# Nanobody variants against a MerR family regulator

The target is a MerR family transcriptional regulator from Micrococcales, possibly a single domain of it: MASSASGGRLFSISAVAELTGVGVQSLRQYEAHGLVTPSRSEGGTRLFSRRDIARLRRVRELVDVGANLASIGIILDLQDENTSLRNELRRTQ

The starting nanobody and first reference, with both chains numbered sequentially: QVQLVESGGGLVQPGGSLRLSCAASGFTISKYRMGWYRQAPGKQRELVARFNTLIPPYYADSVKGRFTISGDNAKNTVYLQMNSLKPEDTAVYYCNARDRYSDPNDDDDAYWGQGTQVTVSS

Nothing here is measured in a laboratory; all structures and binding outcomes are a model's predictions.

## 1. L54M and P104M

Q: What happens with methionine in both CDR2 and CDR3?

A: Predicted binding is weaker. In the reference, L54 rests on target G73 and I74 and hydrogen-bonds to D77 through its backbone, while P104 lies against target D80 and T83. The variant cannot be placed reliably. Flexible methionine may fit either spot poorly, but the replacements cannot be judged separately.

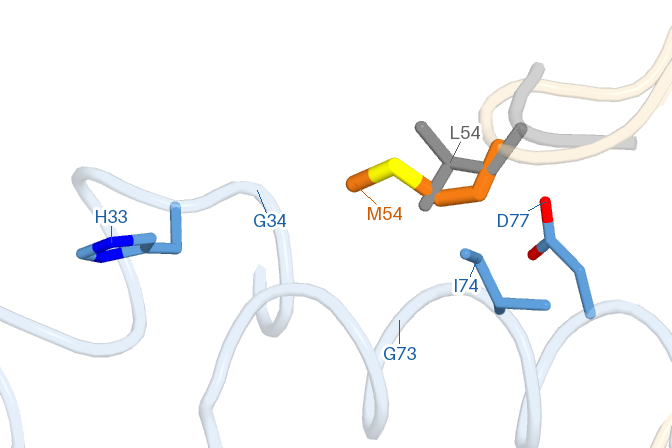
L54M near target G73, I74 and D77, with the old side chain gray, the new one orange and target residues blue. In every panel, a dashed line is a polar contact in that particular model; only those that persist from model to model count as bonds in the text.

## 2. I55A

Q: How does alanine fare at CDR2 position 55?

A: Predicted affinity falls sharply. I55 sits against D77 and L78 on a target helix, and with alanine the model finds no dependable arrangement. A methyl group probably leaves that surface uncovered.

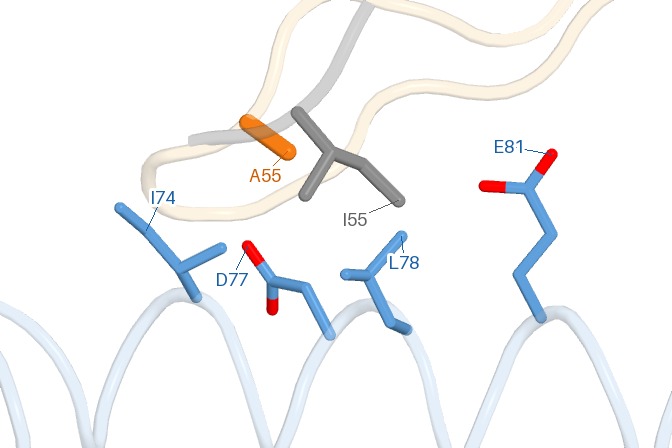
I55A beside target I74, D77, L78 and E81.

## 3. S102L

Q: What does leucine do in place of this CDR3 serine?

A: The variant ranks lower. S102 only grazes target R51, so there is little contact to lose, yet the complex becomes uncertain. Leucine may be too long for the space.

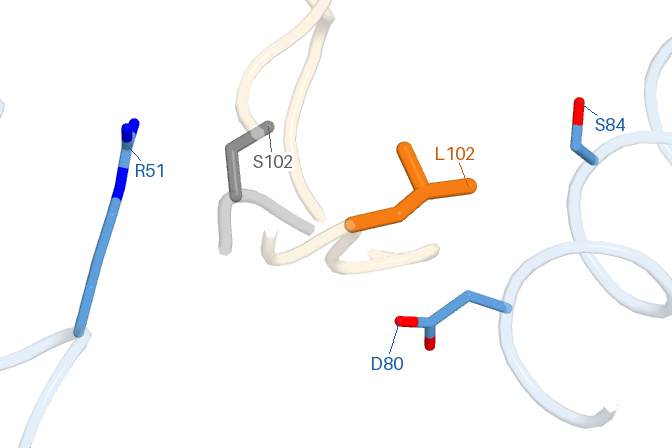
S102L, overlaid on the reference pose, with target R51, D80 and S84.

## 4. R50W and Y101G

Q: Suppose CDR2 takes a tryptophan and CDR3 a glycine?

A: The result is a large predicted loss. R50 forms a salt bridge with target E81 and a hydrogen bond with S84; Y101 covers target V36, T37 and R55. Tryptophan has no charge and glycine no side chain, so either could explain why no credible complex emerges.

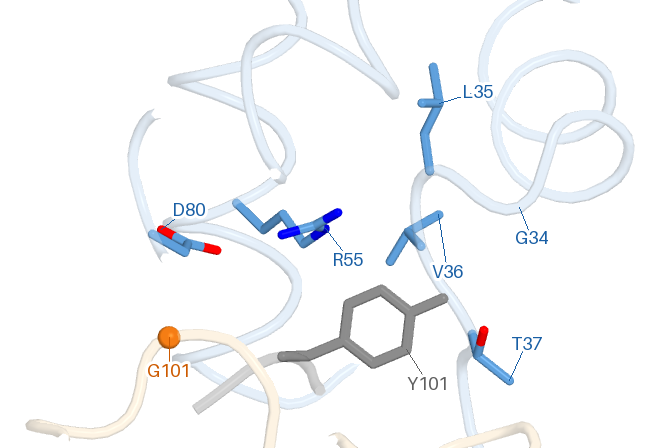
Y101G, overlaid on the reference pose, with target G34 to T37, R55 and D80.

## 5. S102V

Q: How does valine compare with serine at position 102?

A: Predicted affinity rises, and this variant becomes the reference. V102 settles against target R51, and the neighbouring binder Y101 now reaches target L35. Binder R33 no longer leans on target D80, and P104 loses its backbone hydrogen bond to target N87. A compact branched group seems to suit the hydrocarbon stem of R51 better than leucine does.

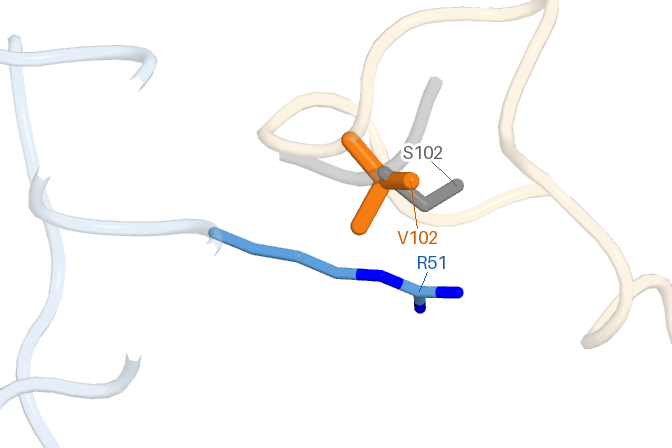
S102V next to target R51.

## 6. R50H

Q: What follows from histidine at CDR2 position 50?

A: By the model, this variant is far less likely to bind. It has no trustworthy placement. Histidine is shorter than arginine and mostly neutral, so with its neighbours unchanged it probably cannot make up for R50's bonds to target E81 and S84.

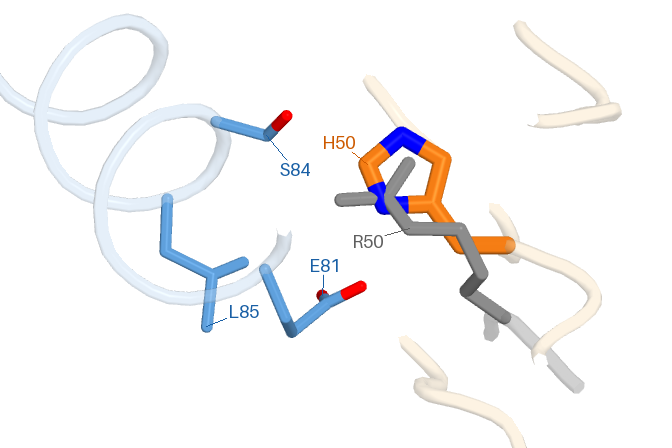
R50H with target E81, S84 and L85.

## 7. P104Y

Q: What about tyrosine for the CDR3 proline?

A: Predicted binding is much weaker. P104 nestles against target D80, T83 and S84, whereas the tyrosine variant cannot be positioned with confidence. Proline's small ring probably fits close to the helix while stiffening the loop, and tyrosine changes both properties.

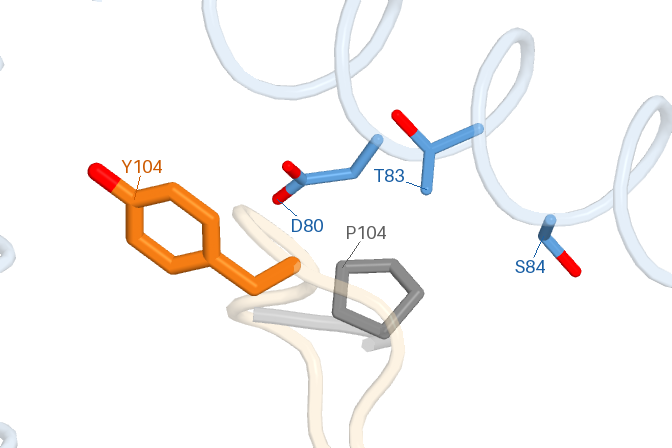
P104Y, overlaid on the reference pose, with target D80, T83 and S84.

## 8. R50V and Y58L

Q: How do two aliphatic replacements in CDR2 perform?

A: They rank far lower, and the binding geometry is unresolved. Valine cannot supply R50's polar bonds to target E81 and S84, and leucine replaces the ring that Y58 lays on target L85. Either could be responsible.

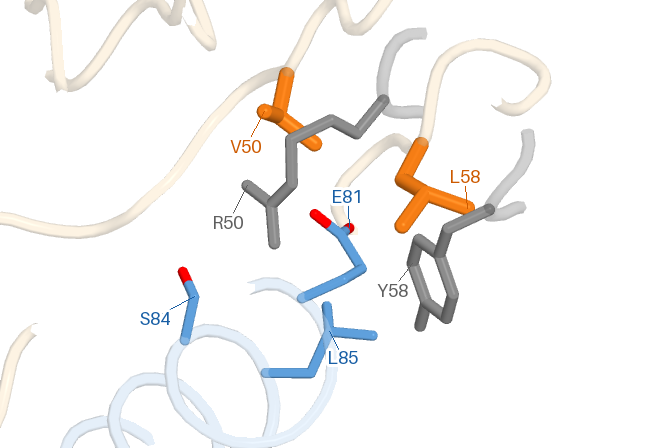
R50V and Y58L with target E81, S84 and L85.

## 9. Y101T and D106E

Q: What comes of this pair in CDR3?

A: Predicted affinity falls. Y101 hydrogen-bonds to the backbone of target G34 and spreads over L35, V36, T37 and R55; threonine reaches only R51 and R55. E106 lacks the backbone hydrogen bond that D106 makes to target R51. A new salt bridge from binder D99 to R51 apparently does not compensate.

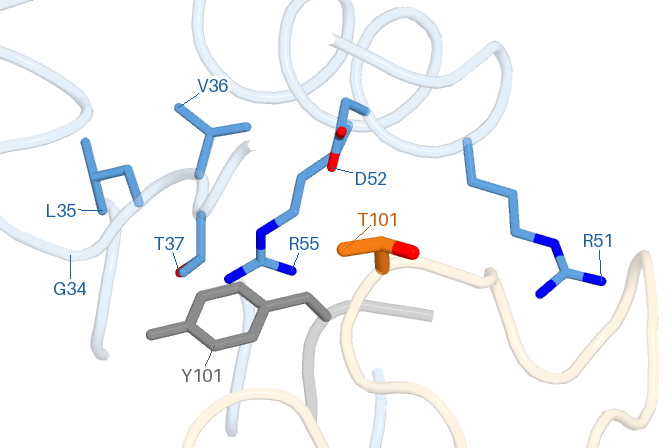
Y101T with target G34 to T37, R51, D52 and R55.

## 10. Y101S

Q: And serine at position 101, with nothing else changed?

A: This is a predicted loss. S101 touches only target R51, giving up tyrosine's hold on the G34 to T37 loop, although binder R100 gains a backbone hydrogen bond to target R55. A hydroxyl appears insufficient without the ring that carries it to the loop.

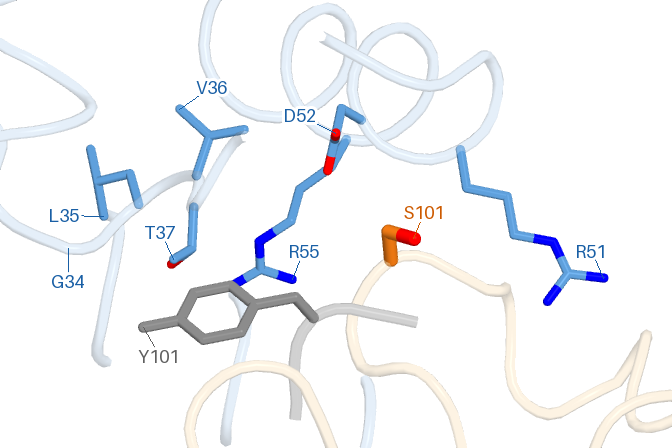
S101 in place of Y101, with target G34 to T37, R51, D52 and R55.

## 11. N52V and P104A

Q: What if valine enters CDR2 and alanine enters CDR3?

A: Predicted affinity drops steeply, with no reliable complex to inspect. N52 just brushes target E81, and P104 lies on target D80, T83 and S84. A nonpolar group beside the glutamate, a looser loop, or both may be the cause.

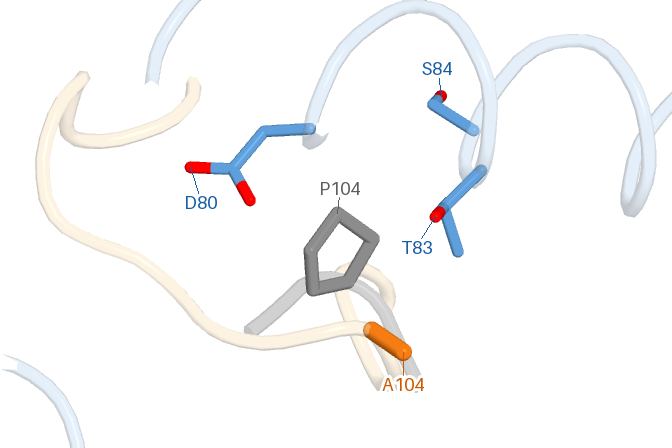
P104A with target D80, T83 and S84.

## 12. L54N and Y58S

Q: How does CDR2 respond to two small polar residues?

A: Predicted binding is about the same, and the reference stays. N54 keeps leucine's contacts and adds hydrogen bonds to target D77 and the G73 backbone. S58 leaves target L85 and hydrogen-bonds to E81. Binder R33 moves its salt bridge from target D80 to E81 and bonds to S84, while R50 and N105 lose their hydrogen bonds to target S84 and N87, respectively. The gains and losses seem to cancel.

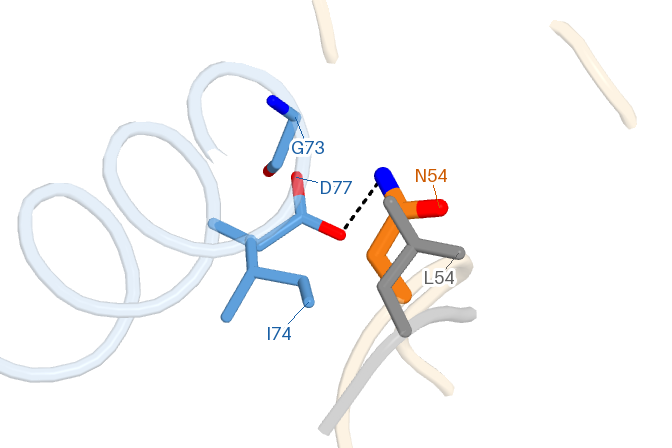
L54N with target G73, I74 and D77.

## 13. Y101F and P104V

Q: Where do phenylalanine and valine leave CDR3?

A: The variant is less likely to bind, by the model. V104 touches the same target residues as proline. F101 retains target L35 and R55 but loses V36, T37 and the hydrogen bond to G34. This suggests that tyrosine's hydroxyl matters, though losing proline's rigidity could also contribute.

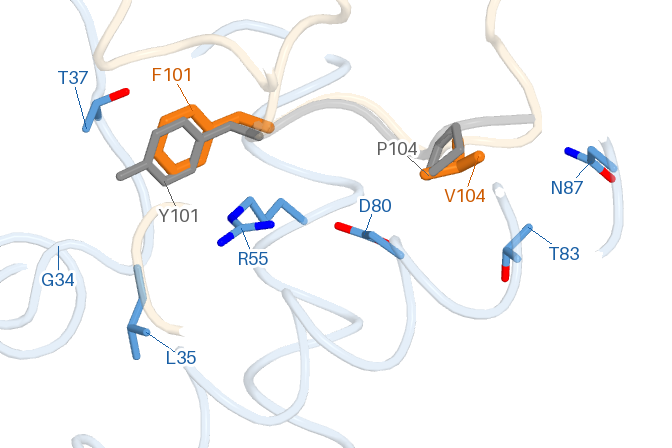
Y101F and P104V with target G34, L35, T37, R55, D80, T83 and N87.

## 14. R50H and N52H

Q: What do histidines at both CDR2 positions do?

A: Predicted binding is stronger, making this the new reference. R50's salt bridge and N52's glancing contact give way to rings that each press against target E81 and hydrogen-bond to it. In the framework, L47 gains a backbone hydrogen bond to target E88 as Y37 loses hold of that residue.

R50H alone was a large predicted loss against the same reference, so its effect depends on position 52. The histidines may cooperate around the glutamate, although N52H is not tested alone.

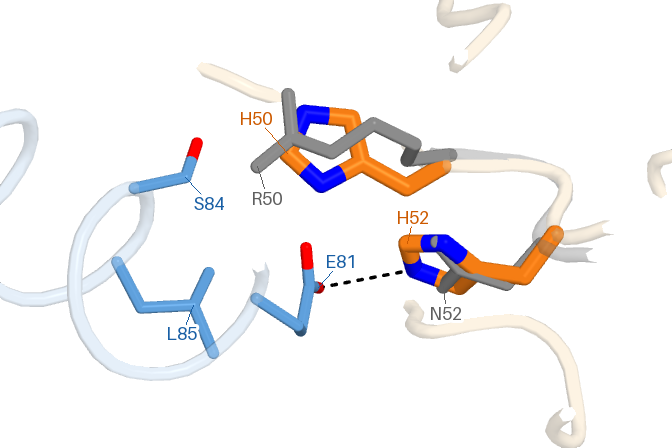
R50H and N52H with target E81, S84 and L85.

## 15. K31I and H52F

Q: What is the effect of isoleucine in CDR1 with phenylalanine in CDR2?

A: It is a large predicted loss, and the placement becomes doubtful. K31 only skims target T37, whereas H52 hydrogen-bonds to target E81, which phenylalanine's ring cannot do. That makes H52F the likelier cause, without clearing K31I.

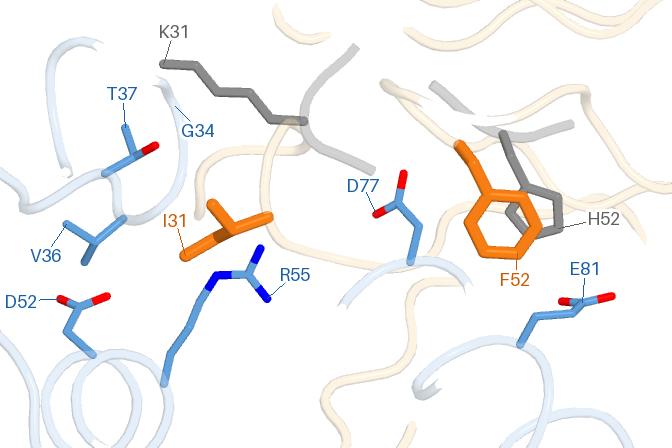
H52F and K31I with target G34, V36, T37, D52, R55, D77 and E81.

## 16. Y58I

Q: How does isoleucine serve at CDR2 position 58?

A: The variant ranks much lower. Y58 rests on target L85, and with isoleucine no convincing complex forms. Its branched shape may fit badly here. Lost contact with L85 is probably not the whole reason, since serine was tolerated alongside L54N in an earlier reference.

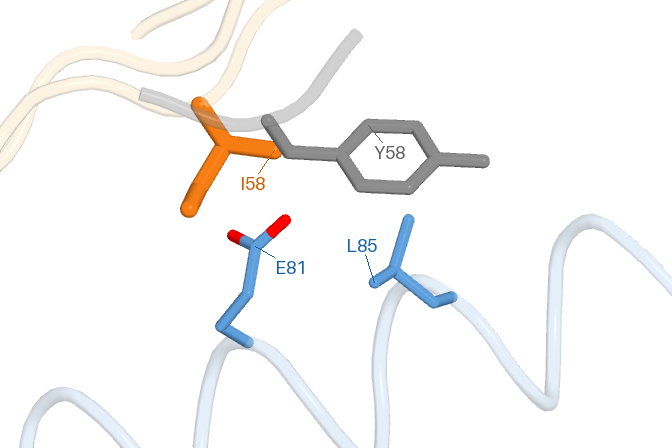
Y58I with target E81 and L85.

## 17. D109A and A110L

Q: What do two replacements near the end of CDR3 bring?

A: They bring a predicted gain, and the variant becomes the reference. D109 has only marginal contact with target R51, and neither A109 nor position 110, before or after, touches the target consistently. The contacts do not explain this result; an effect on loop shape is possible.

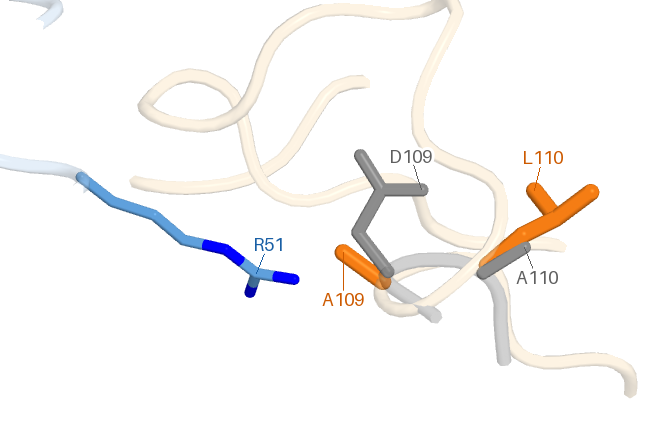
D109A and A110L with target R51.

## 18. K31Y and R33S

Q: What happens when both of these CDR1 charges are removed?

A: Predicted affinity falls a long way, and the model cannot settle on an arrangement. K31 makes only faint contact with target T37, as does R33 with target E81 and S84, which hardly explains so large a change. Positive charge near the acidic helix may help, or tyrosine may crowd the edge.

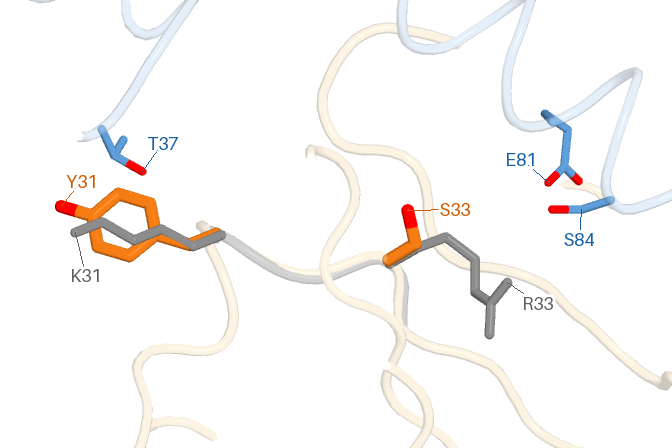
R33S and K31Y, overlaid on the reference pose, with target T37, E81 and S84.

## The best design overall

Variant 17 carries S102V, R50H, N52H, D109A and A110L. It ranks far higher than the starting nanobody, and its interface is predicted with confidence.

Its sequence is: QVQLVESGGGLVQPGGSLRLSCAASGFTISKYRMGWYRQAPGKQRELVAHFHTLIPPYYADSVKGRFTISGDNAKNTVYLQMNSLKPEDTAVYYCNARDRYVDPNDDDALYWGQGTQVTVSS

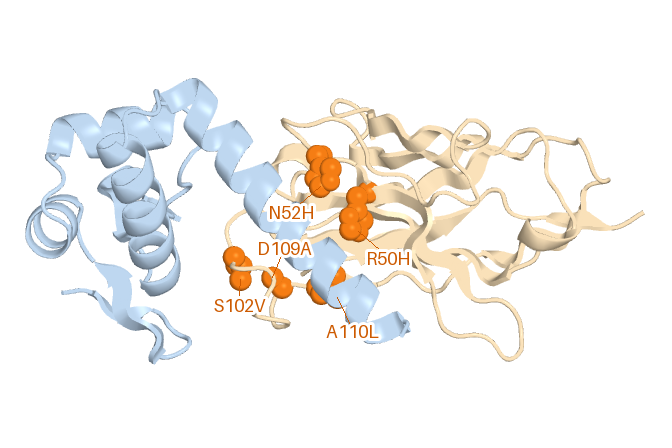
The whole final complex, with the target pale blue, the binder pale orange and side chains that differ from the start as orange spheres.

## What this target wants from a binder

Along the target's acidic helix, the predictions favor hydrogen-bond donors around E81, best supplied here by binder H50 and H52 together. They favor a substantial hydrophobic side chain at binder position 55, against target D77 and L78, and proline at 104, against D80 and T83. Binder L54 over target G73 and I74, and Y58 over L85, can be traded together for asparagine and serine with little predicted change. Binder R100 forms a salt bridge with target D77, while N105, L47 and R45 extend the interface to target N87, E88 and R91.

At the target's G34 to T37 loop, the predictions favor tyrosine at binder position 101, offering both a ring and a hydroxyl. Beside target R51 they favor compact valine at 102, with binder D106 and D108 supplying salt bridges. A109 and L110 are favored as a pair, for reasons unknown.

The predictions argue against shrinking binder I55 or Y101, and against leucine at 102, tyrosine at 104, isoleucine at 58, or H50 without H52. Every variant with a nonpolar residue at 50 or 52, or lacking K31, also ranks far lower, though each of those carries a second replacement.